Researcher: The target is the anti-bacteriophage protein A/HamA C-terminal domain-containing protein from Hyphomicrobiales.

Target sequence: MASMSNDFSHLKALIKTLEHTIQCTDKNVQIRAHYLPFRNGKPCTGELLDNIRGYICNFAMSRSEIDLVHKSAATFSPQQMMIAYNKLRDDAADLFIKAQKSTSRNGECGELILYLLIEWILEAPQILAKMSLKTSGQMPVHGSDGIHVKYDPATDGLIFFWGEAKFHATISGAMSSAVTSISSTLKYDKLKEDINLVRRYISFSGLSPGDQTKVVEFLDPLSQQYQKKTDASACLIGFDFDGFAKLKDCDSATLELRFRELLEEALKSAAASLASNLEAAGISHHRMEVFFIPVPSVEDLRIEFQNRIGWKS

Starting minibinder sequence: GIVKSGTFEYEEGMYVRLIIDEDGEDYVSINGLLIKLSKKKMLQFIEFLKEEGFDKEILDEFYERVK

Co-folded model of the target and the binder:
Amino acid sequence: MASMSNDFSHLKALIKTLEHTIQCTDKNVQIRAHYLPFRNGKPCTGELLDNIRGYICNFAMSRSEIDLVHKSAATFSPQQMMIAYNKLRDDAADLFIKAQKSTSRNGECGELILYLLIEWILEAPQILAKMSLKTSGQMPVHGSDGIHVKYDPATDGLIFFWGEAKFHATISGAMSSAVTSISSTLKYDKLKEDINLVRRYISFSGLSPGDQTKVVEFLDPLSQQYQKKTDASACLIGFDFDGFAKLKDCDSATLELRFRELLEEALKSAAASLASNLEAAGISHHRMEVFFIPVPSVEDLRIEFQNRIGWKS
Amino acid sequence: GIVKSGTFEYEEGMYVRLIIDEDGEDYVSINGLLIKLSKKKMLQFIEFLKEEGFDKEILDEFYERVK
Repeated sequence: MASMSNDFSHLKALIKTLEHTIQCTDKNVQIRAHYLPFRNGKPCTGELLDNIRGYICNFAMSRSEIDLVHKSAATFSPQQMMIAYNKLRDDAADLFIKAQKSTSRNGECGELILYLLIEWILEAPQILAKMSLKTSGQMPVHGSDGIHVKYDPATDGLIFFWGEAKFHATISGAMSSAVTSISSTLKYDKLKEDINLVRRYISFSGLSPGDQTKVVEFLDPLSQQYQKKTDASACLIGFDFDGFAKLKDCDSATLELRFRELLEEALKSAAASLASNLEAAGISHHRMEVFFIPVPSVEDLRIEFQNRIGWKS
Repeated sequence: GIVKSGTFEYEEGMYVRLIIDEDGEDYVSINGLLIKLSKKKMLQFIEFLKEEGFDKEILDEFYERVK
């Protein structure tokens, strides 16, 4: 049986990393910025949305649901495989839409992008597909946007990444909203709820029975393994960036260089503000992996993503 | 590592990628989902893509690498 992982080859071509390292004054915060390549003077937003739509299955469905399709497909012809995997994608889009509407959400792609960045950049597999739980009706699902885990050889322990995606018209608004949400999640009740979900549904993760037991041991305060657990937030901050308007008439040969310069300056300012916000919220000791993504319009991004997944008002 | 790979747009917004690993681990990627295939299944998938009208010369190169 195939061990499922994402093929990031196309995504890597559509999400560039700003290679300058910006140091946040909060030493527990790692800052990254990513941006879209330009074509004909415009960011490749459409290409990104087409690409990430293909990953919605891996984000929204449990590993056990996907594994059932894999088992059935072992006997399928290639044509039957194409049909089965397209149905799986369509079912995942329907699940996403139902979960968004059931929680009065507007079908934004931020959680999906964050999921991909955590898996690709942090190399931390998702162990709980909260989207499928939101529509089951078995239990209210609250807290973080997703739960990922990574083995840390330095501590011989596990890092649990609690996902938070915020898309907002201003970078300051997105950062403020993210800090508020993370602070709320760190309260005992919300963290305990996420831990209980992992314990209850770890069998859907696709982990081996032995690995499932290990994850649960790291989450048990009475276990010796608990002291080797690290909790971190993985945070996506998407925002309208005025750099696009400032460079609308820029020559294509220098456009990306000028864009990176503007983004780097904005990132330095954002890092300082984020450190201040975390201090004010009393969570400056919390480990964070932060991804900044500038876009021309978060509202347009939402609308275009909605169109691609078949969202109906 | 990957010895050979190629991407085919099967339908608008639907991509198929063939992946041949140096250790004889072959995969197809359908819309970013990696699916491990046996040698027999990979050869069948290559023939399927040829029947669907994709570039036969490129696909024959894949076939010879897998065969």

Modeller: All structures and outcomes here are computed predictions rather than measurements, and real binding may differ.

Researcher: What does Tyr15Glu + Lys36Gln do to the starting binder?

Modeller: Predicted binding is much weaker, so the starting sequence remains the working design. On strand 2, Tyr15 rests against the target's His10, whereas glutamate finds no lasting partner. Gln36 gains a backbone hydrogen bond to target Ser3, but binder Ser29 loses its hydrogen bond to target Asp7. These losses may outweigh the gain.

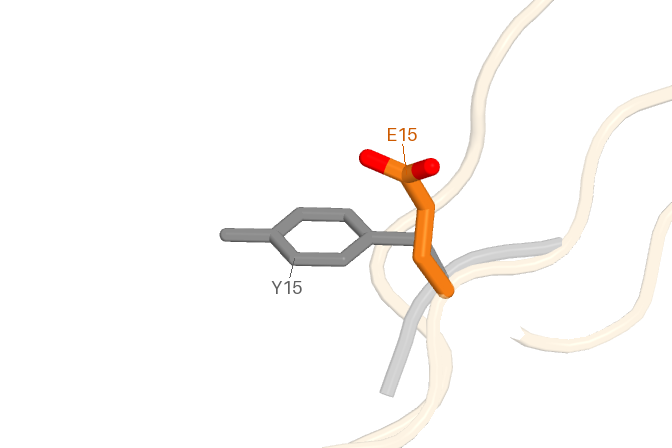
Tyr15Glu, with the old binder laid onto the new pose, the old side chain gray and the new orange; target residues, otherwise blue, are too distant to be drawn. Throughout, dashed lines are the polar contacts of just the one model drawn; the text counts only contacts that most of the models share.

Researcher: What about Ile19Asp + Leu33Thr + Phe45His?

Modeller: Predicted affinity falls sharply. Leu33, on strand 4, lies against target His70 and Tyr85; the shorter threonine reaches only His70. In the binder's helix, Phe45 covers target Pro78, Met81 and Met82, while histidine keeps only Pro78. Position 19 has little contact to lose, so reduced hydrophobic burial at 33 and 45 is a likely cause.

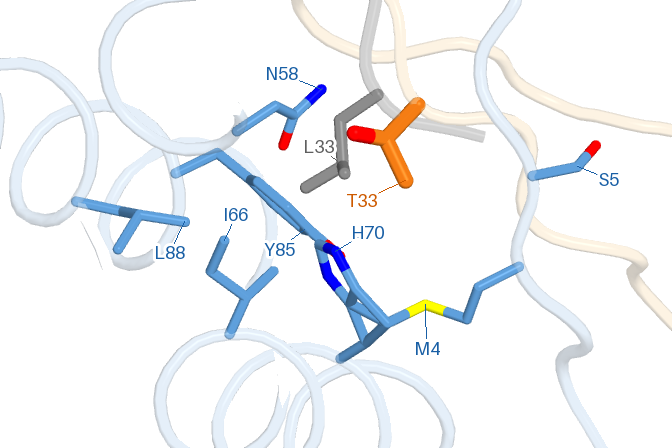
Leu33Thr, with target residues including Ile66, His70 and Tyr85.

Researcher: And Lys41Leu + Phe45His?

Modeller: This pair is predicted to impair binding. Lys41, also in the helix, donates a hydrogen bond to the backbone of target Phe76, which leucine's side chain cannot do. His45 again misses the target's Met81 and Met82, suggesting that a smaller, polar ring suits that greasy surface poorly.

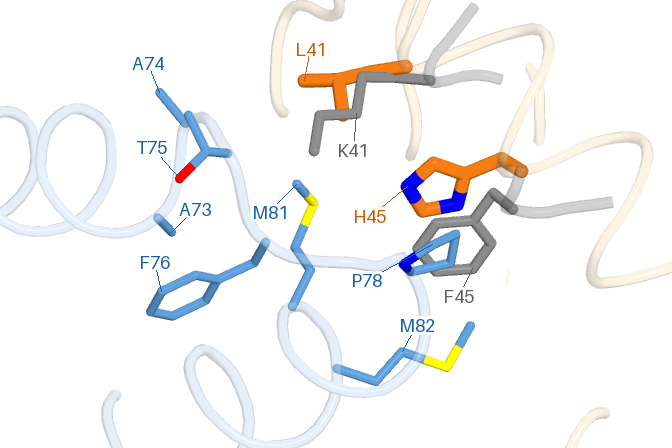
Lys41Leu + Phe45His near target Phe76, Pro78, Met81 and Met82.

Researcher: How does Tyr10Leu + Gly13Gln + Phe48Tyr fare?

Modeller: It is predicted to bind worse. Leu10 still meets target Met82, and Tyr48 retains the contacts with target Pro78, Gln79 and Met82. Gln13 even adds hydrogen bonds to target Asp50, Arg53 and Arg89, where glycine only grazes Arg89. Binder Leu37 slips off target Met81, but the contacts offer no clear explanation.

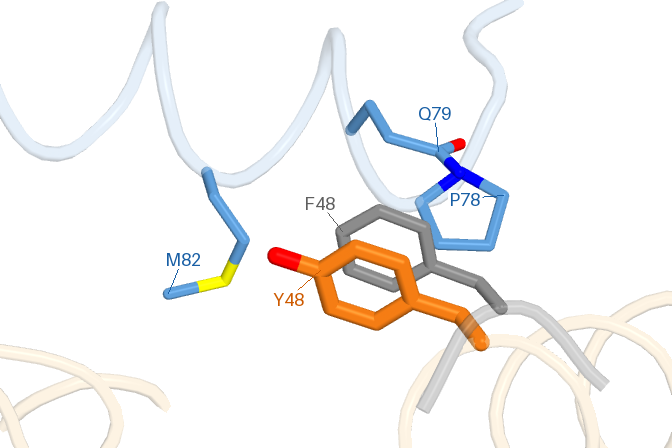
Phe48Tyr beside target Pro78, Gln79 and Met82.

Researcher: What happens with Met14Leu + Phe45Thr?

Modeller: Predicted binding is far weaker. Met14, on strand 2, spans target Met82 and Asn86, while leucine meets only Asn86. Thr45 merely brushes the target's Pro78 and Met81. Both positions thus let go of Met82, and a new hydrogen bond from binder Glu11 to target Asn86 apparently cannot compensate.

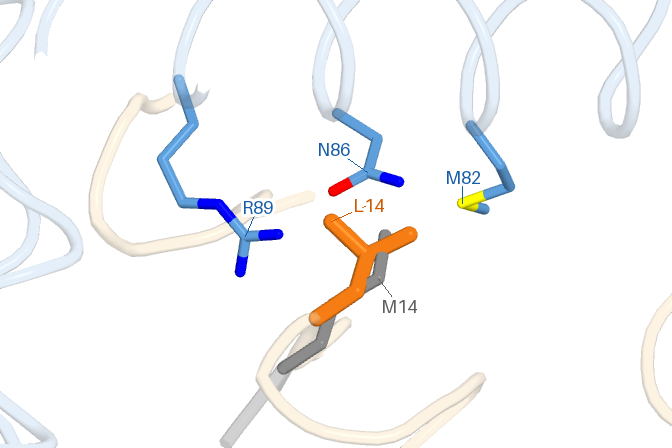
Met14Leu with target Met82, Asn86 and Arg89.

Researcher: What comes of Gly6Ser + Gly32Phe + Leu33Phe?

Modeller: The design is predicted to bind much worse, and it cannot be placed reliably on the target, so its contacts are unknown. In the working design, Gly6 has no stable target contact, Leu33 meets target His70 and Tyr85, and the loop residue Gly32 forms a backbone hydrogen bond with target Asp7. A bulky ring may obstruct that close approach, though no substitution is isolated.

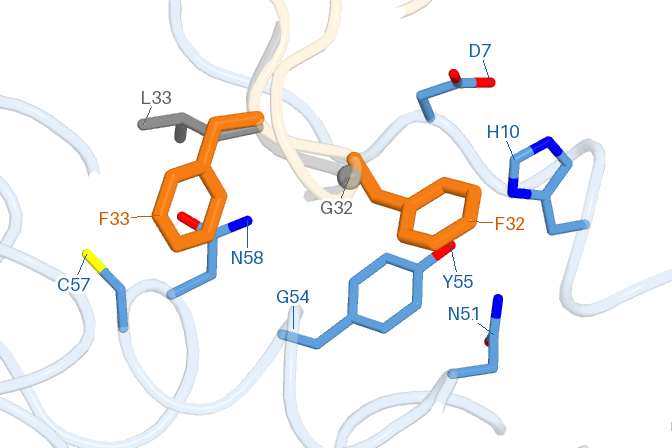
Gly32Phe + Leu33Phe laid onto the earlier design's pose, with target residues including Asp7, Tyr55 and Cys57.

Researcher: And Arg17Glu + Ser29Glu + Leu37Gln?

Modeller: Predicted affinity drops steeply. The target's Asp7 normally takes a salt bridge from Arg17 and a hydrogen bond from Ser29. Both vanish, and Glu17 puts a like charge nearby. Repulsion may also explain why binder Gly32 and Leu34 lose their backbone hydrogen bonds to the target. Gln37, meanwhile, retains little of leucine's contact with target Met81.

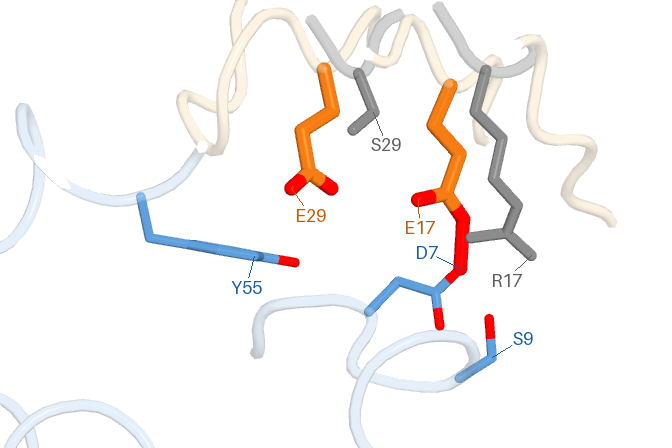
Arg17Glu + Ser29Glu with target Asp7, Ser9 and Tyr55.

Researcher: What does Tyr15Arg + Phe48Tyr do?

Modeller: It is predicted to improve binding and becomes the working design. Arg15 lies along target His10 as tyrosine does, and adds a hydrogen bond to it. Tyr48 covers the same target patch as phenylalanine: Pro78, Gln79 and Met82. The added bond is a plausible contributor, but the substitutions arrive together, so neither earns sole credit.

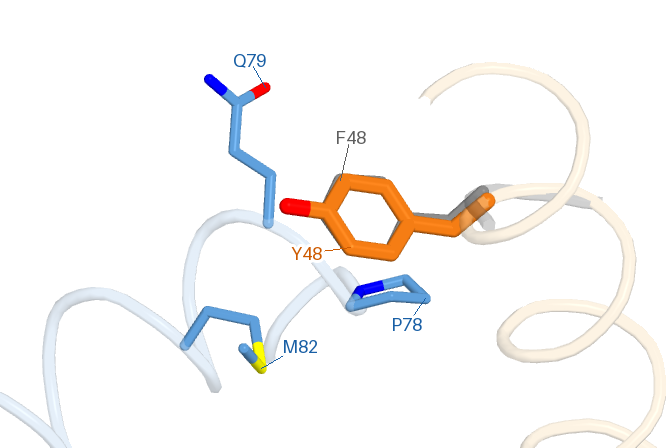
Phe48Tyr and the target's Pro78, Gln79 and Met82.

Researcher: From there, what about Arg15His + Ile30Val?

Modeller: Predicted binding is much weaker. His15 stays against target His10 without arginine's hydrogen bond. On strand 3, Val30 keeps isoleucine's partners, target Met82 and Tyr85, with a smaller side chain. The binder's helix also loses contacts with target Pro78, Met81 and Met82, hinting that the binder sits differently.

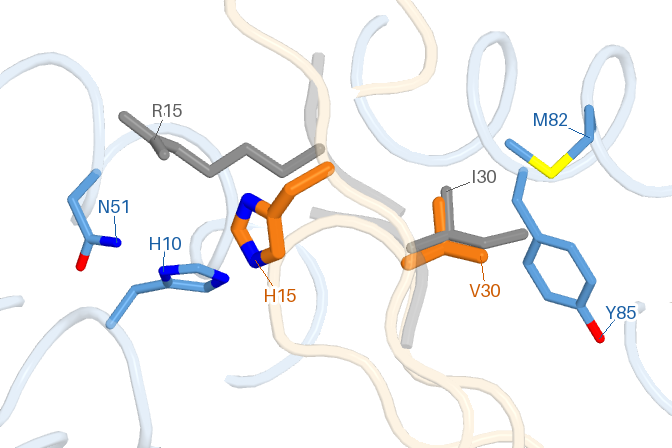
Arg15His + Ile30Val with target His10, Asn51, Met82 and Tyr85.

Researcher: How does Leu33Met + Leu34Phe + Phe45Trp fare?

Modeller: Predicted affinity rises, and all three enter the working design. Where Leu33 by now touches just target Tyr85, the longer, flexible methionine also reaches Cys57, Ile66 and His70. Phe34 keeps the backbone hydrogen bond to target Ser5 and extends its contact to Met4. Trp45 preserves the coverage of target Pro78, Met81 and Met82. Together, they probably bury more nonpolar surface.

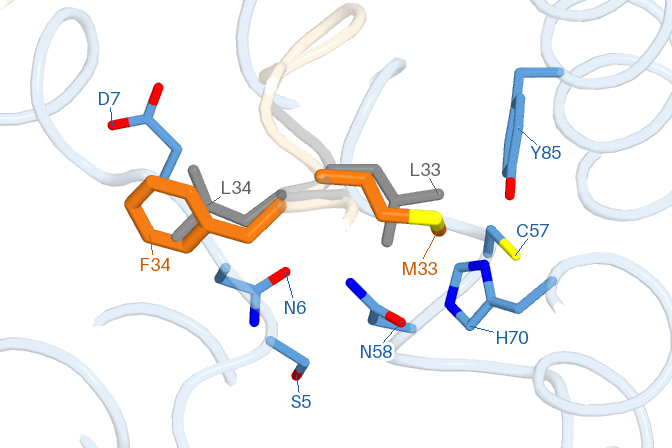
Leu33Met + Leu34Phe with target residues including Ser5, Asp7, Cys57, His70 and Tyr85.

Researcher: What happens with Phe34Arg + Tyr48Asp?

Modeller: This is predicted to impair binding severely. Arg34 holds the backbone bond to target Ser5, but of the stretch from Met4 to Asp7 that phenylalanine covers, it lies against only Asn6. Asp48 keeps target Pro78 and gives up Gln79 and Met82. Charged side chains seem poor replacements for these broad rings.

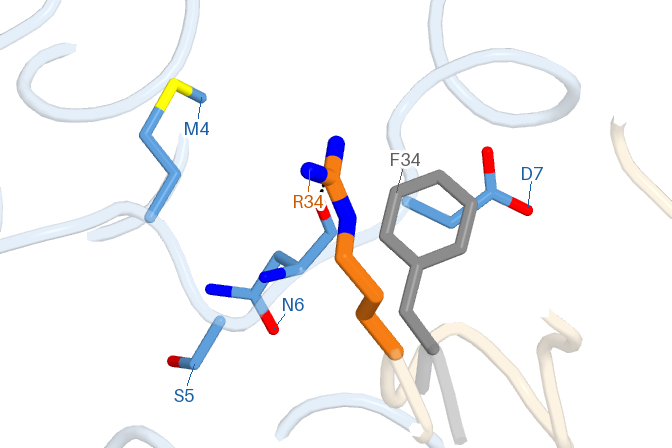
Phe34Arg beside target Met4, Ser5, Asn6 and Asp7.

Researcher: And Arg15His + Arg17Glu + Asn31Asp?

Modeller: The design is predicted to bind far worse. In a binder loop, Asp31 turns a glancing contact with target Arg89 into a salt bridge. However, His15 loses hold of target His10, Glu17 forfeits the salt bridge to target Asp7, and binder Ser29 and Gly32 lose their hydrogen bonds to Asp7 too. Both designs containing Glu17 disrupt this network, which suggests that it tolerates added negative charge badly.

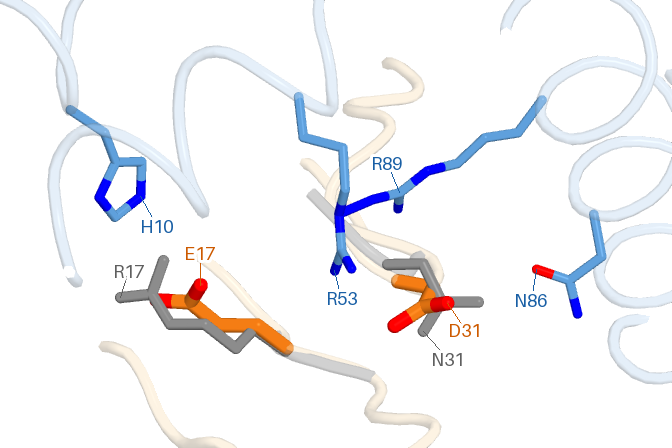
Arg17Glu + Asn31Asp, with the old binder laid onto the new pose, near target His10, Arg53, Asn86 and Arg89.

Researcher: What comes of Tyr27Asp + Phe34Tyr?

Modeller: Predicted affinity falls. Tyr34 gains a hydrogen bond to target Asp7 but loses the backbone bond to Ser5 and the contact with Met4, possibly a poor trade. Neither residue at 27, on strand 3, has a stable target contact, though aspartate could act indirectly, since it is generally unfavorable in strands.

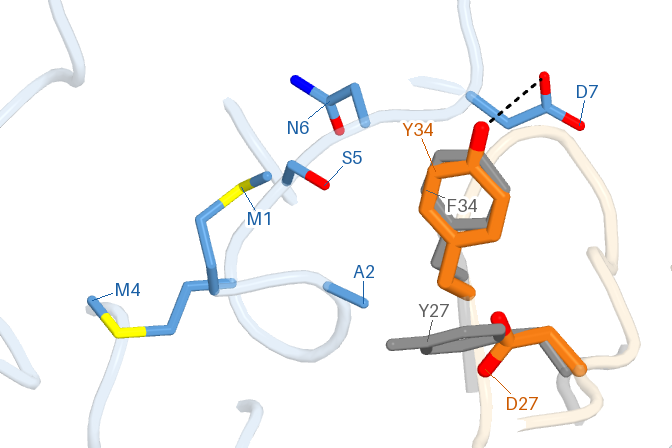
Tyr27Asp + Phe34Tyr with target residues including Met4, Ser5, Asn6 and Asp7.

Researcher: What about Arg15Tyr + Phe34Leu?

Modeller: Predicted binding is essentially unchanged, and the working design keeps Arg15 and Phe34. Tyr15 touches target His10 without the hydrogen bond, while Leu34 retains the backbone bond to target Ser5 but leaves Met4 and Asp7. Both are the starting residues, so the earlier gains may owe much to the accompanying substitutions, unless these two reversions offset each other.

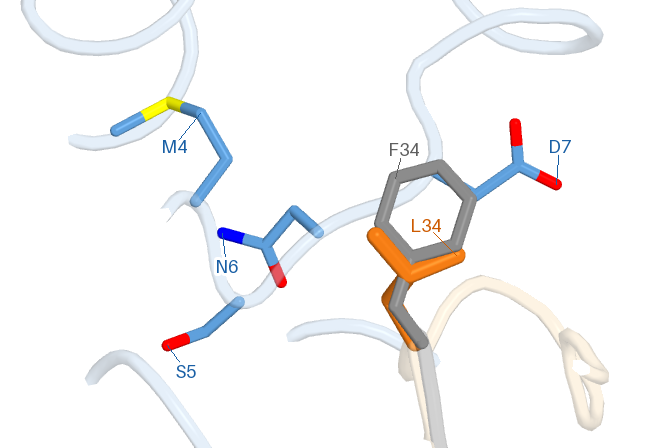
Phe34Leu alongside target Met4, Ser5, Asn6 and Asp7.

Researcher: What does Tyr10Phe + Lys41Gln do?

Modeller: Predicted binding is stronger, making this the working design. On strand 1, Phe10 meets target Met82 just as tyrosine does. Lys41 at this stage bonds to the backbone of target Ala74 and Phe76; glutamine keeps those bonds and adds Ala73. Binder Leu37 also regains target Met81. The neutral amide may fit this stretch of backbone better, although removing the hydroxyl at 10 could contribute.

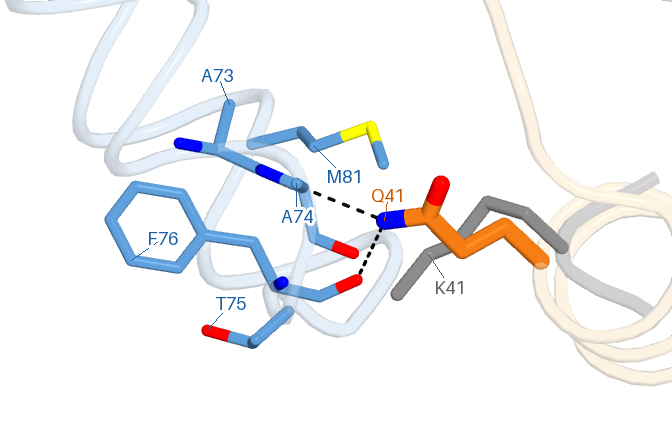
Lys41Gln with target Ala73, Ala74, Thr75, Phe76 and Met81.

Researcher: How does Leu37Tyr + Gln44Lys fare?

Modeller: There is a large fall in predicted affinity. The loop residue at 37 exchanges target Met81 for Ala73, while Lys44, like glutamine, rests on target Pro78. Farther away, binder Ile30 loses target Met82, and binder Asn31 loses hydrogen bonds to target Tyr85 and Asn86. The larger tyrosine may shift the binder, but an effect of the added charge cannot be excluded.

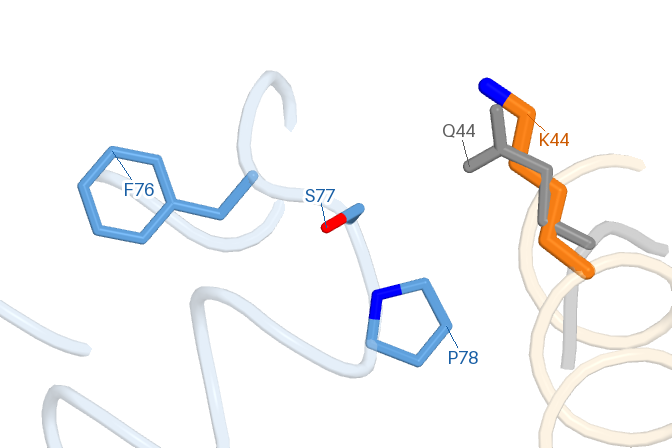
Gln44Lys near target Phe76, Ser77 and Pro78.

Researcher: And Arg17His + Asn31Gln + Phe34Leu?

Modeller: It is predicted to bind much worse. Shorter and mostly neutral, His17 only skims target Asp7 and Ser9, with no salt bridge. Gln31 still bonds to target Arg89 but no longer to Tyr85 or Asn86. Leu34 keeps phenylalanine's contacts and makes the backbone bond to target Ser5. Since leucine appears tolerated there earlier, positions 17 and 31 are the likelier causes.

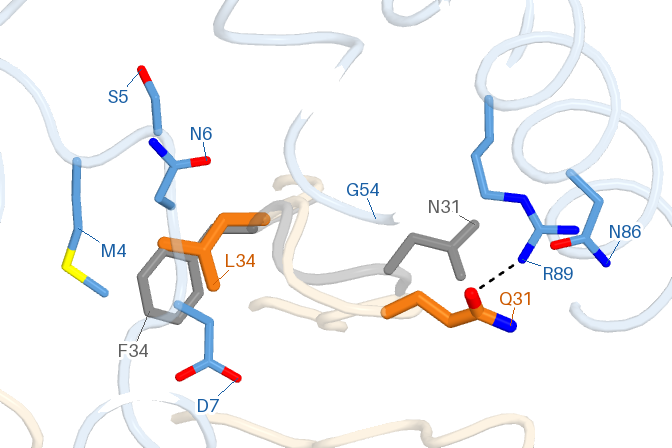
Asn31Gln + Phe34Leu with target residues including Ser5, Asp7, Asn86 and Arg89.

Researcher: Which design is best overall?

Modeller: The one carrying Tyr10Phe + Tyr15Arg + Leu33Met + Leu34Phe + Lys41Gln + Phe45Trp + Phe48Tyr. It is predicted to bind far better than the start, with a confidently modelled interface.

Its sequence: GIVKSGTFEFEEGMRVRLIIDEDGEDYVSINGMFIKLSKKQMLQWIEYLKEEGFDKEILDEFYERVK

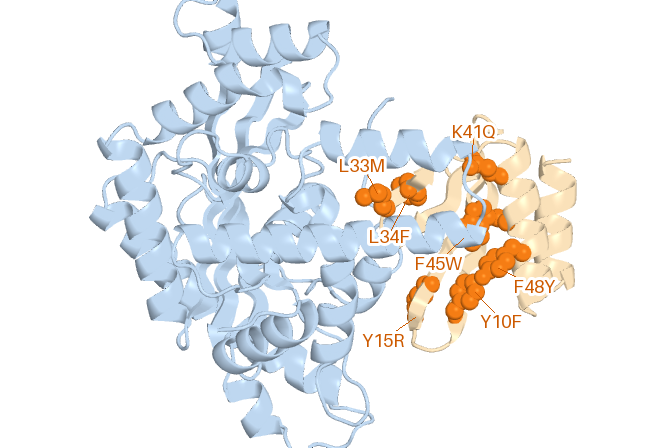
The whole final complex, with the target pale blue, the binder pale orange and side chains that differ from the start as orange spheres.

Researcher: What does this target want from a binder?

Modeller: The predictions favor broad hydrophobic coverage of the target's Pro78, Met81, Met82 and Tyr85. On the binder, that means large aromatic rings at 45 and 48, supported by Phe10, Met14, Ile30, Ile35 and Leu37, with a flexible methionine at 33 reaching toward target Cys57 and Ile66.

They also favor a polar anchor on target Asp7, built from binder Arg17, Ser29 and the Gly32 backbone. Nearby, arginine or tyrosine suits binder position 15, and phenylalanine or leucine suits 34. The binder's amides Asn31 and Gln41 supply hydrogen bonds to the target's backbone.

Because the substitutions come in groups, individual preferences remain inferences. Still, the predictions argue against acidic residues near target Asp7, small or charged replacements for the binder's rings at 34, 45 and 48, and added bulk at 32 or 37. A new hydrogen bond or salt bridge elsewhere is not expected to repay the loss of the Asp7 anchor or the hydrophobic patch.